Side-chain changes in a nanobody modelled against a FaeA-like protein

The starting design is a 118-residue nanobody (VHH) that sits against a FaeA-like family protein from Enterobacterales, meeting it mainly through CDR2 and CDR3. All structures and outcomes described here are computed, by predicting each complex and assessing its interface, and none is measured.

The target sequence is: MGGTMRSEKLPRQLKKQEILKTLHRLCKNRASVQGGKGYLPEPEHWPKTRELSDSCGVSIYTTRAILLQLVEEGKVIKSPKSLLNSLRWYVKEESEH

The starting nanobody is: ELQLVESGGGLVQAGGSLTVSCAASGRYFSINTMGWSRQAPGKERELVAVIFDNGLIYYADTVKGRFTISRDNAKNTLYLQMNSLKPEDTAMYYCAADERSGLDFRYWGQGTQVTVSG

Residues are numbered sequentially along each chain, without an antibody numbering scheme. The binder's CDR2 runs along the target loop from G38 to P43 and also gathers around target K92. Its CDR3 reaches target W46, E72, K78 and P80, while framework residue D61 lies against target E42. Each round alters the best design so far, called the incumbent.

Round 1 makes L56G+I57L+Y58W. Binder L56 lies against target G38, Y39, L40 and K92, I57 forms backbone hydrogen bonds with G38 and L40, and Y58 covers L40, E42 and P43 while hydrogen bonding to E42. The result is a large predicted loss, and the variant cannot be placed reliably. Removing the leucine side chain or crowding the loop with tryptophan could each be responsible.

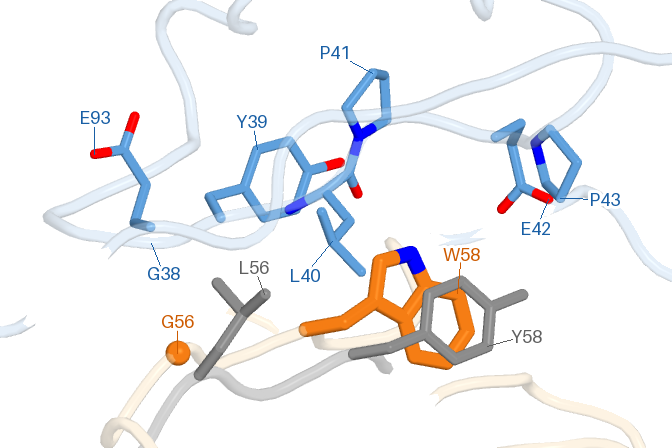
Y58W and L56G beside the target's G38 to P43 loop and E93, with old side chains gray, new ones orange and target residues blue. The close-ups each come from a single predicted structure, whose polar contacts are dashed; the text counts only contacts that most of the models share.

Round 2 tries D53Y, replacing an aspartate that forms a salt bridge with target K92. The variant underperforms badly in silico and has no dependable binding position. The likely cause is that tyrosine cancels the charge pairing while adding bulk.

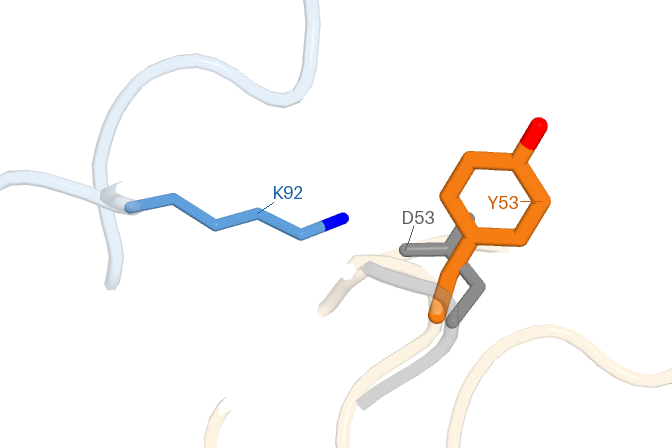
D53Y near target K92, with the variant overlaid on the earlier design's pose.

Round 3 combines F29S+N32I+S101P. Binder F29 and N32, in CDR1, have no consistent target contact, whereas S101 touches and hydrogen bonds to target K92. The combination is predicted to be beneficial and becomes the incumbent. I32 now rests against target K92, P101 meets G74 and K92, and S29 stays out of steady contact. Nonpolar packing around the lysine's hydrocarbon stem may outweigh the lost hydrogen bond, although no single change can be credited.

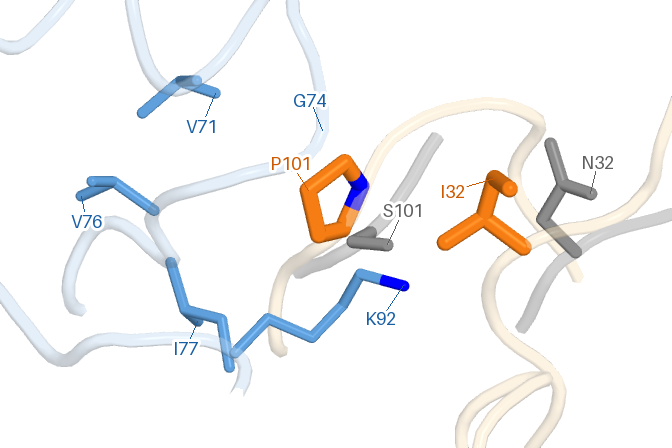
S101P and N32I with target V71, G74, V76, I77 and K92.

Round 4 applies D53Y to this new incumbent, where the aspartate still pairs with target K92. The modelled interaction gets much weaker, and again no trustworthy arrangement emerges. The added packing around the lysine apparently does not make tyrosine an acceptable substitute.

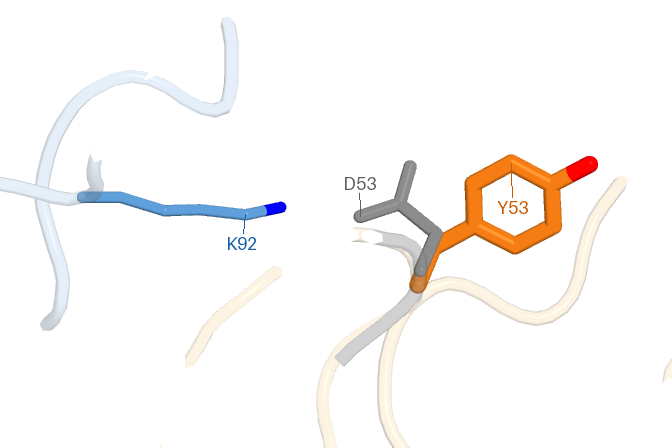
D53Y beside target K92.

Round 5 introduces F52Y+N54H. Binder F52 sits against target L40, I77 and K92, and N54 touches K92 and hydrogen bonds to the backbone of E93 and S95. By the model, this variant is far less likely to bind, and its placement is uncertain. A hydroxyl may be unwelcome in the largely nonpolar surroundings of F52, but the larger histidine could also be at fault.

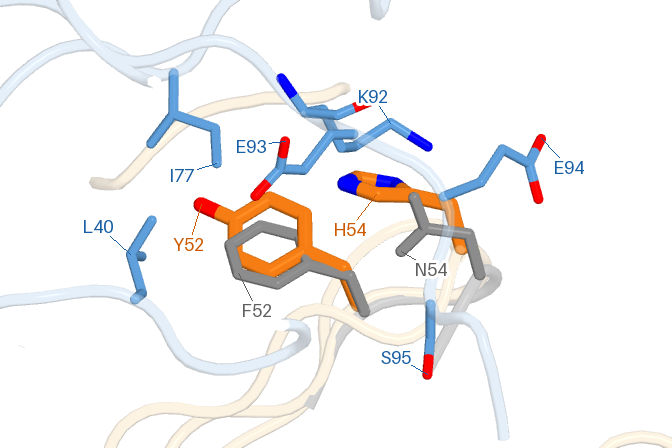
N54H and F52Y overlaid on the earlier design's pose, with target L40, I77 and K92 to S95.

Round 6 makes Y28F at a CDR1 position with no regular target contact. The change is predicted to be neutral and is not kept. The phenylalanine finds no steady partner either, so the hydroxyl probably has no role at the interface.

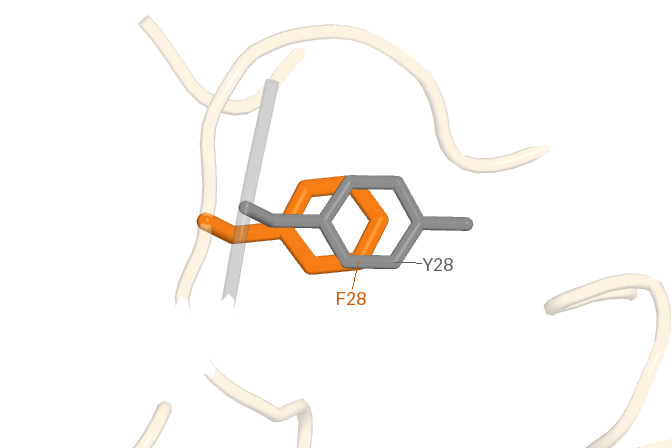
Y28F, with no target residue near enough to be drawn.

Round 7 tests D104Y in CDR3, where the aspartate touches target P80 and hydrogen bonds to the backbone of K81. There is a predicted loss, and the incumbent stands. The tyrosine only grazes target V71 and K78, which suggests that the ring gives up a well-placed polar contact without finding a snug site of its own.

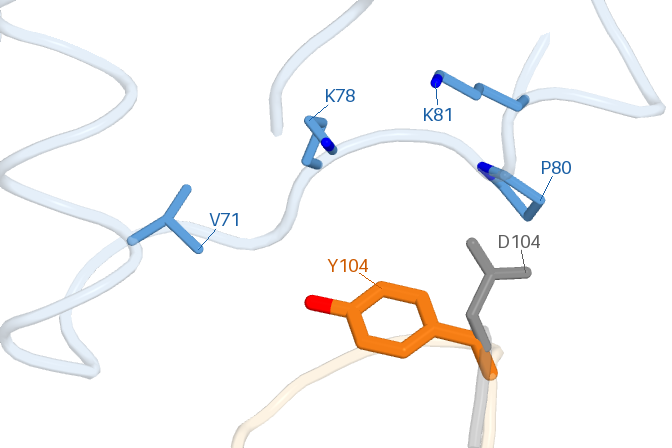
D104Y with target V71, K78, P80 and K81.

In round 8, R100T replaces an arginine that forms a salt bridge with E72, on a target helix. The variant performs about as well as the incumbent in silico, and the arginine stays. Threonine still touches E72 but cannot pair with its charge. This bridge therefore seems to add little, as often happens when water competes for both partners.

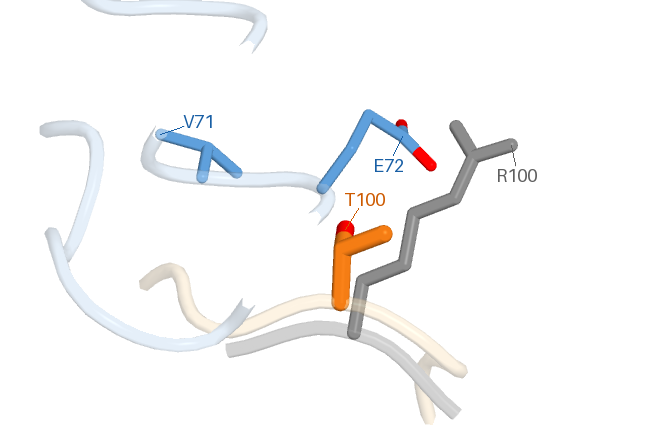
R100T next to target V71 and E72.

Round 9 pairs I57T+L103N. Binder I57 leans on target Y39 and bonds through its backbone to G38 and L40, while L103 lies among target P43, W46 and P80. The pair is predicted to be strongly deleterious, leaving no credible complex to inspect. Both changes put polar groups where aliphatic side chains meet target rings, so either may cost hydrophobic contact.

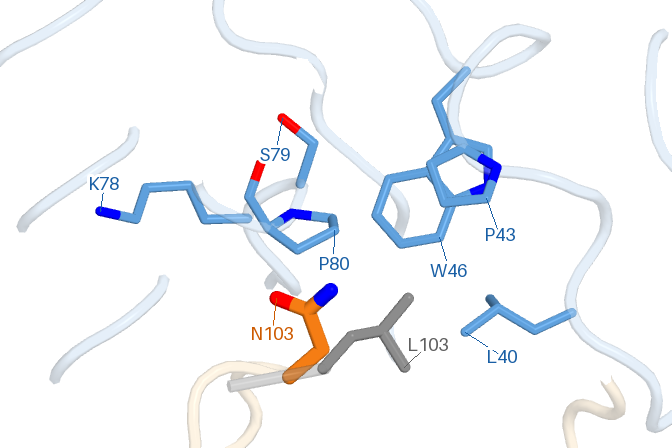
L103N overlaid on the earlier design's pose, with target L40, P43, W46 and K78 to P80.

Round 10 makes Y58F, removing the hydroxyl from a tyrosine that contacts target L40 and E42 and hydrogen bonds to the latter. The modelled interaction is essentially unchanged, and the incumbent is retained. The phenylalanine spreads across target L40, P41, E42 and P43, while binder D104 loses its hydrogen bond to the K81 backbone. Ring packing appears able to make up for the missing bonds.

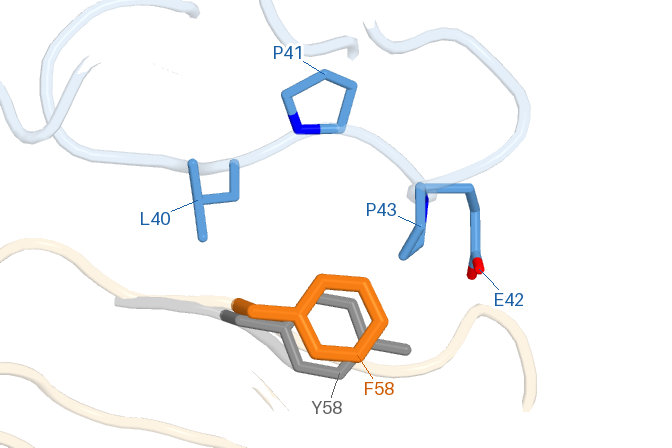
Y58F against target L40, P41, E42 and P43.

Round 11 tries D53W at the binder's salt bridge to target K92. A large predicted loss follows, with no reliable docking geometry. Tryptophan, like tyrosine, is both bulky and uncharged, so these variants cannot separate the cost of crowding from that of losing the charge.

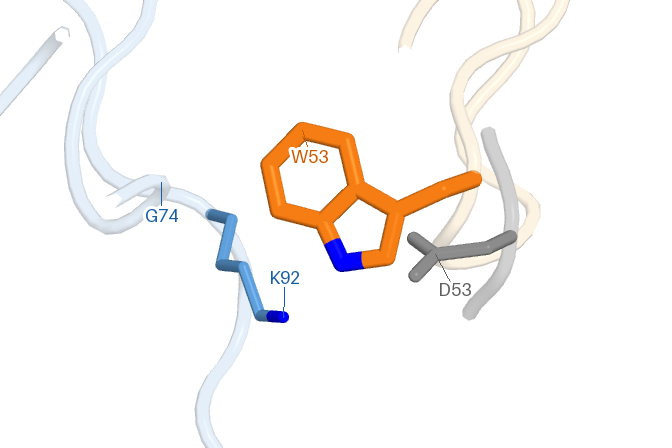
D53W with target G74 and K92.

Round 12 introduces F52T+Y58L, replacing the binder ring that meets target L40, I77 and K92 and the one that meets L40 and E42. The variant underperforms by a wide margin in silico, and its position on the target is unresolved. Smaller side chains plausibly leave target L40 poorly covered, though the share of each change is unknown.

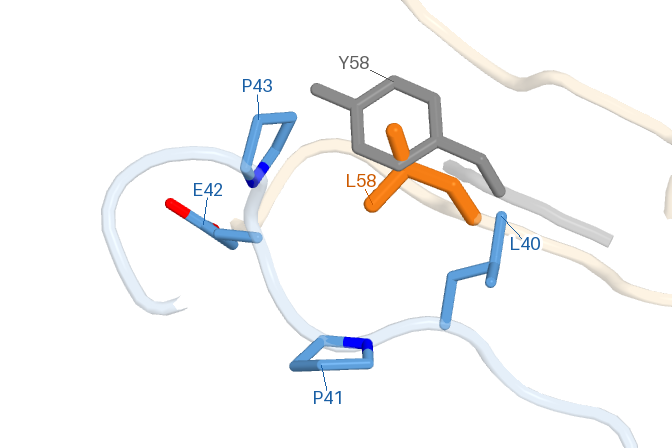
Y58L beside the target stretch from L40 to P43.

Round 13 makes G55A+Y59L. Binder G55 only brushes target G38 and S95, and Y59 rests on target Y39. This brings a predicted gain, and both changes are carried forward. A55 lightly touches G38, L59 keeps the contact with Y39, and binder D104 loses its hydrogen bond to the K81 backbone. These contacts do not explain the gain. Alanine might restrict the flexibility of CDR2, but it is not tested alone.

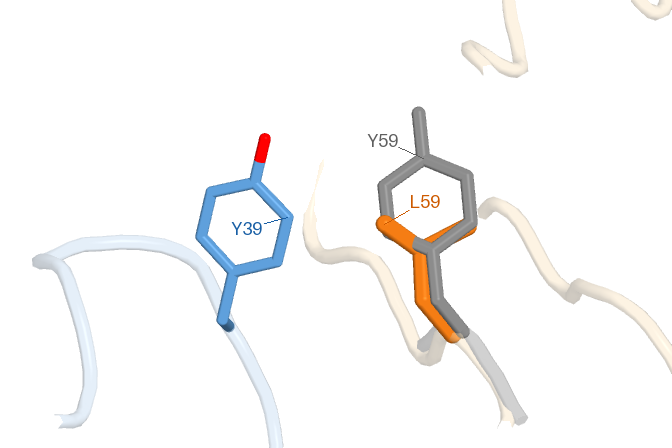
Y59L next to target Y39.

Round 14 combines N54L+Y58H+L103D. In the incumbent, N54 touches target K92 and bonds to its backbone, Y58 meets L40 and E42, and L103 lies against P43, W46 and P80. The model makes binding much less likely and offers no secure placement. Burying a carboxylate among nonpolar rings is a plausible cause, although the two CDR2 changes may also contribute.

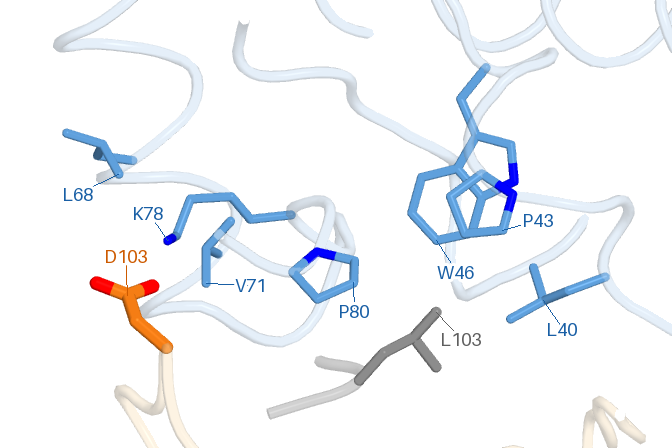
L103D overlaid on the earlier design's pose, amid target residues including P43, W46, K78 and P80.

Round 15 tests G102D, at a glycine that makes only glancing contact with target I77 and K78. The variant outperforms the incumbent in silico and replaces it. The aspartate lies along K78 and forms a salt bridge with it. Elsewhere, binder P101 gains contact with target V76 and I77, and Y58 with P43, while L56 loses contact with Y39. The new charge pair probably helps settle CDR3 against the target strand.

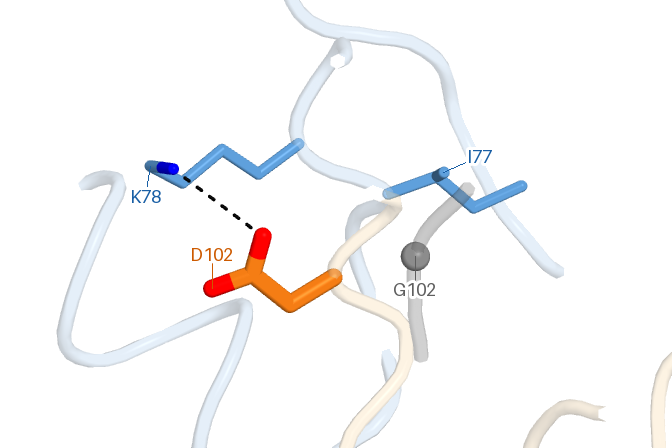
G102D with target I77 and K78.

Round 16 makes L59Q+L103E. Binder L59 touches target Y39, while L103 now contacts W46, I77, S79 and P80 and shares a backbone hydrogen bond with K78. The modelled interaction becomes far weaker, with no convincing bound arrangement. As with asparagine and aspartate, a polar group at position 103 may suit this hydrophobic patch poorly, but each of those substitutions comes with other changes.

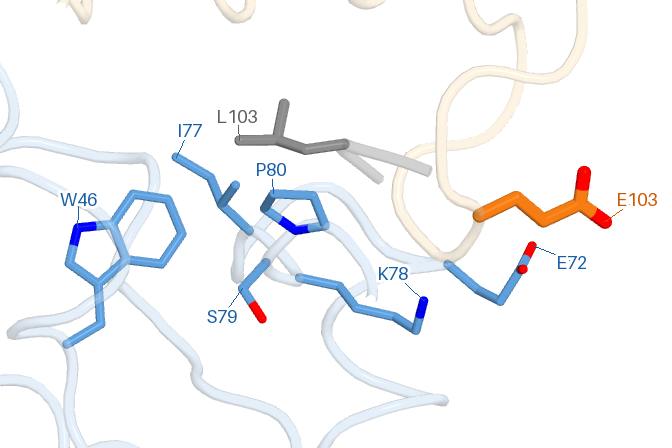
L103E overlaid on the earlier design's pose, with target W46, E72 and I77 to P80.

Round 17 introduces P101A+L103I. Binder P101 contacts target V71, G74, V76, I77 and K92, L103 contacts W46, I77, S79 and P80, and both bond through their backbones to K78. The predicted loss is large, and neither change is kept. The backbone bonds survive, but A101 loses V71, G74 and V76, and I103 loses S79. Binder D104 also gives up the salt bridge to K78 and the hydrogen bond to the K81 backbone that it has in the incumbent. Shape seems to matter here as well as hydrophobicity, since removing the proline ring or moving the leucine's branch point could shift the loop.

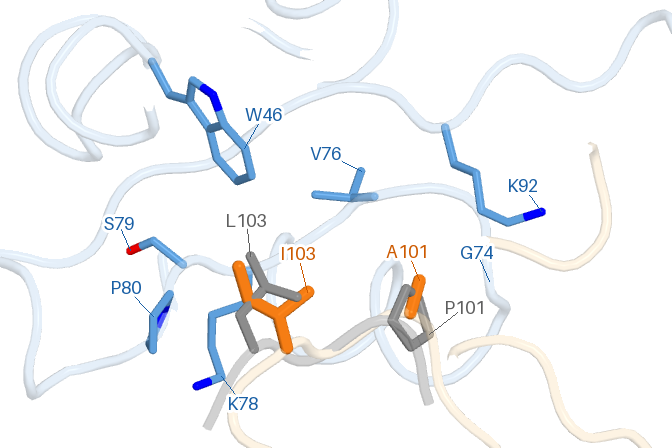
P101A and L103I with target W46, G74, V76, K78 to P80 and K92.

The best design overall is the incumbent from round 15, which carries F29S+N32I+G55A+Y59L+S101P+G102D. It far outperforms the starting design in silico, and its interface is predicted with confidence.

Its sequence is: ELQLVESGGGLVQAGGSLTVSCAASGRYSSIITMGWSRQAPGKERELVAVIFDNALIYLADTVKGRFTISRDNAKNTLYLQMNSLKPEDTAMYYCAADERPDLDFRYWGQGTQVTVSG

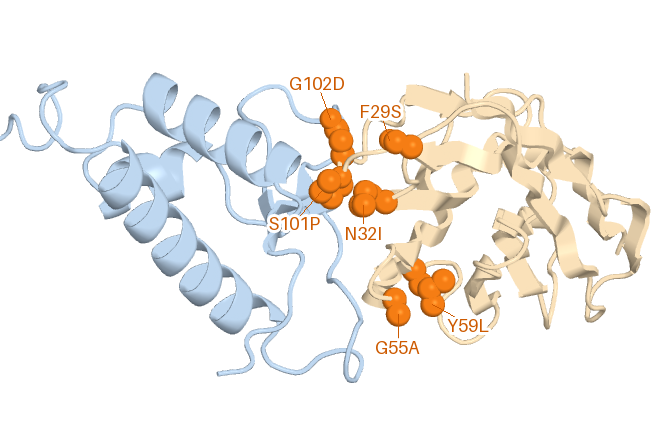
The whole final complex, with the target pale blue, the binder pale orange and side chains that differ from the start as orange spheres.

The predictions favor a binder that meets the target's K92 and K78 with acidic side chains and covers the nearby nonpolar surfaces closely. In CDR2, this means aspartate at 53 for target K92, phenylalanine at 52 against L40 and I77, and tyrosine or phenylalanine at 58 over the loop from L40 to P43. Binder L56 and the backbone of I57 hold the stretch from target G38 to L40. In CDR3, the favored set is proline at 101 against the target strand, aspartates at 102 and 104 for K78, and leucine at 103 against W46 and P80. The evidence for the three aspartates comes from single changes, whereas that for F52, L56, P101 and L103, and for the retained I32, A55 and L59, comes from combinations.

The predictions disfavor aromatic replacements at binder positions 53 and 104, along with combinations that alter F52, strip the side chain from 56, put tryptophan, leucine or histidine at 58, make 103 polar, or reshape 101 and 103 together. They leave room for phenylalanine at 28 and threonine at 100, so the charge pair with target E72 appears dispensable, while those with the two lysines are the ones to preserve.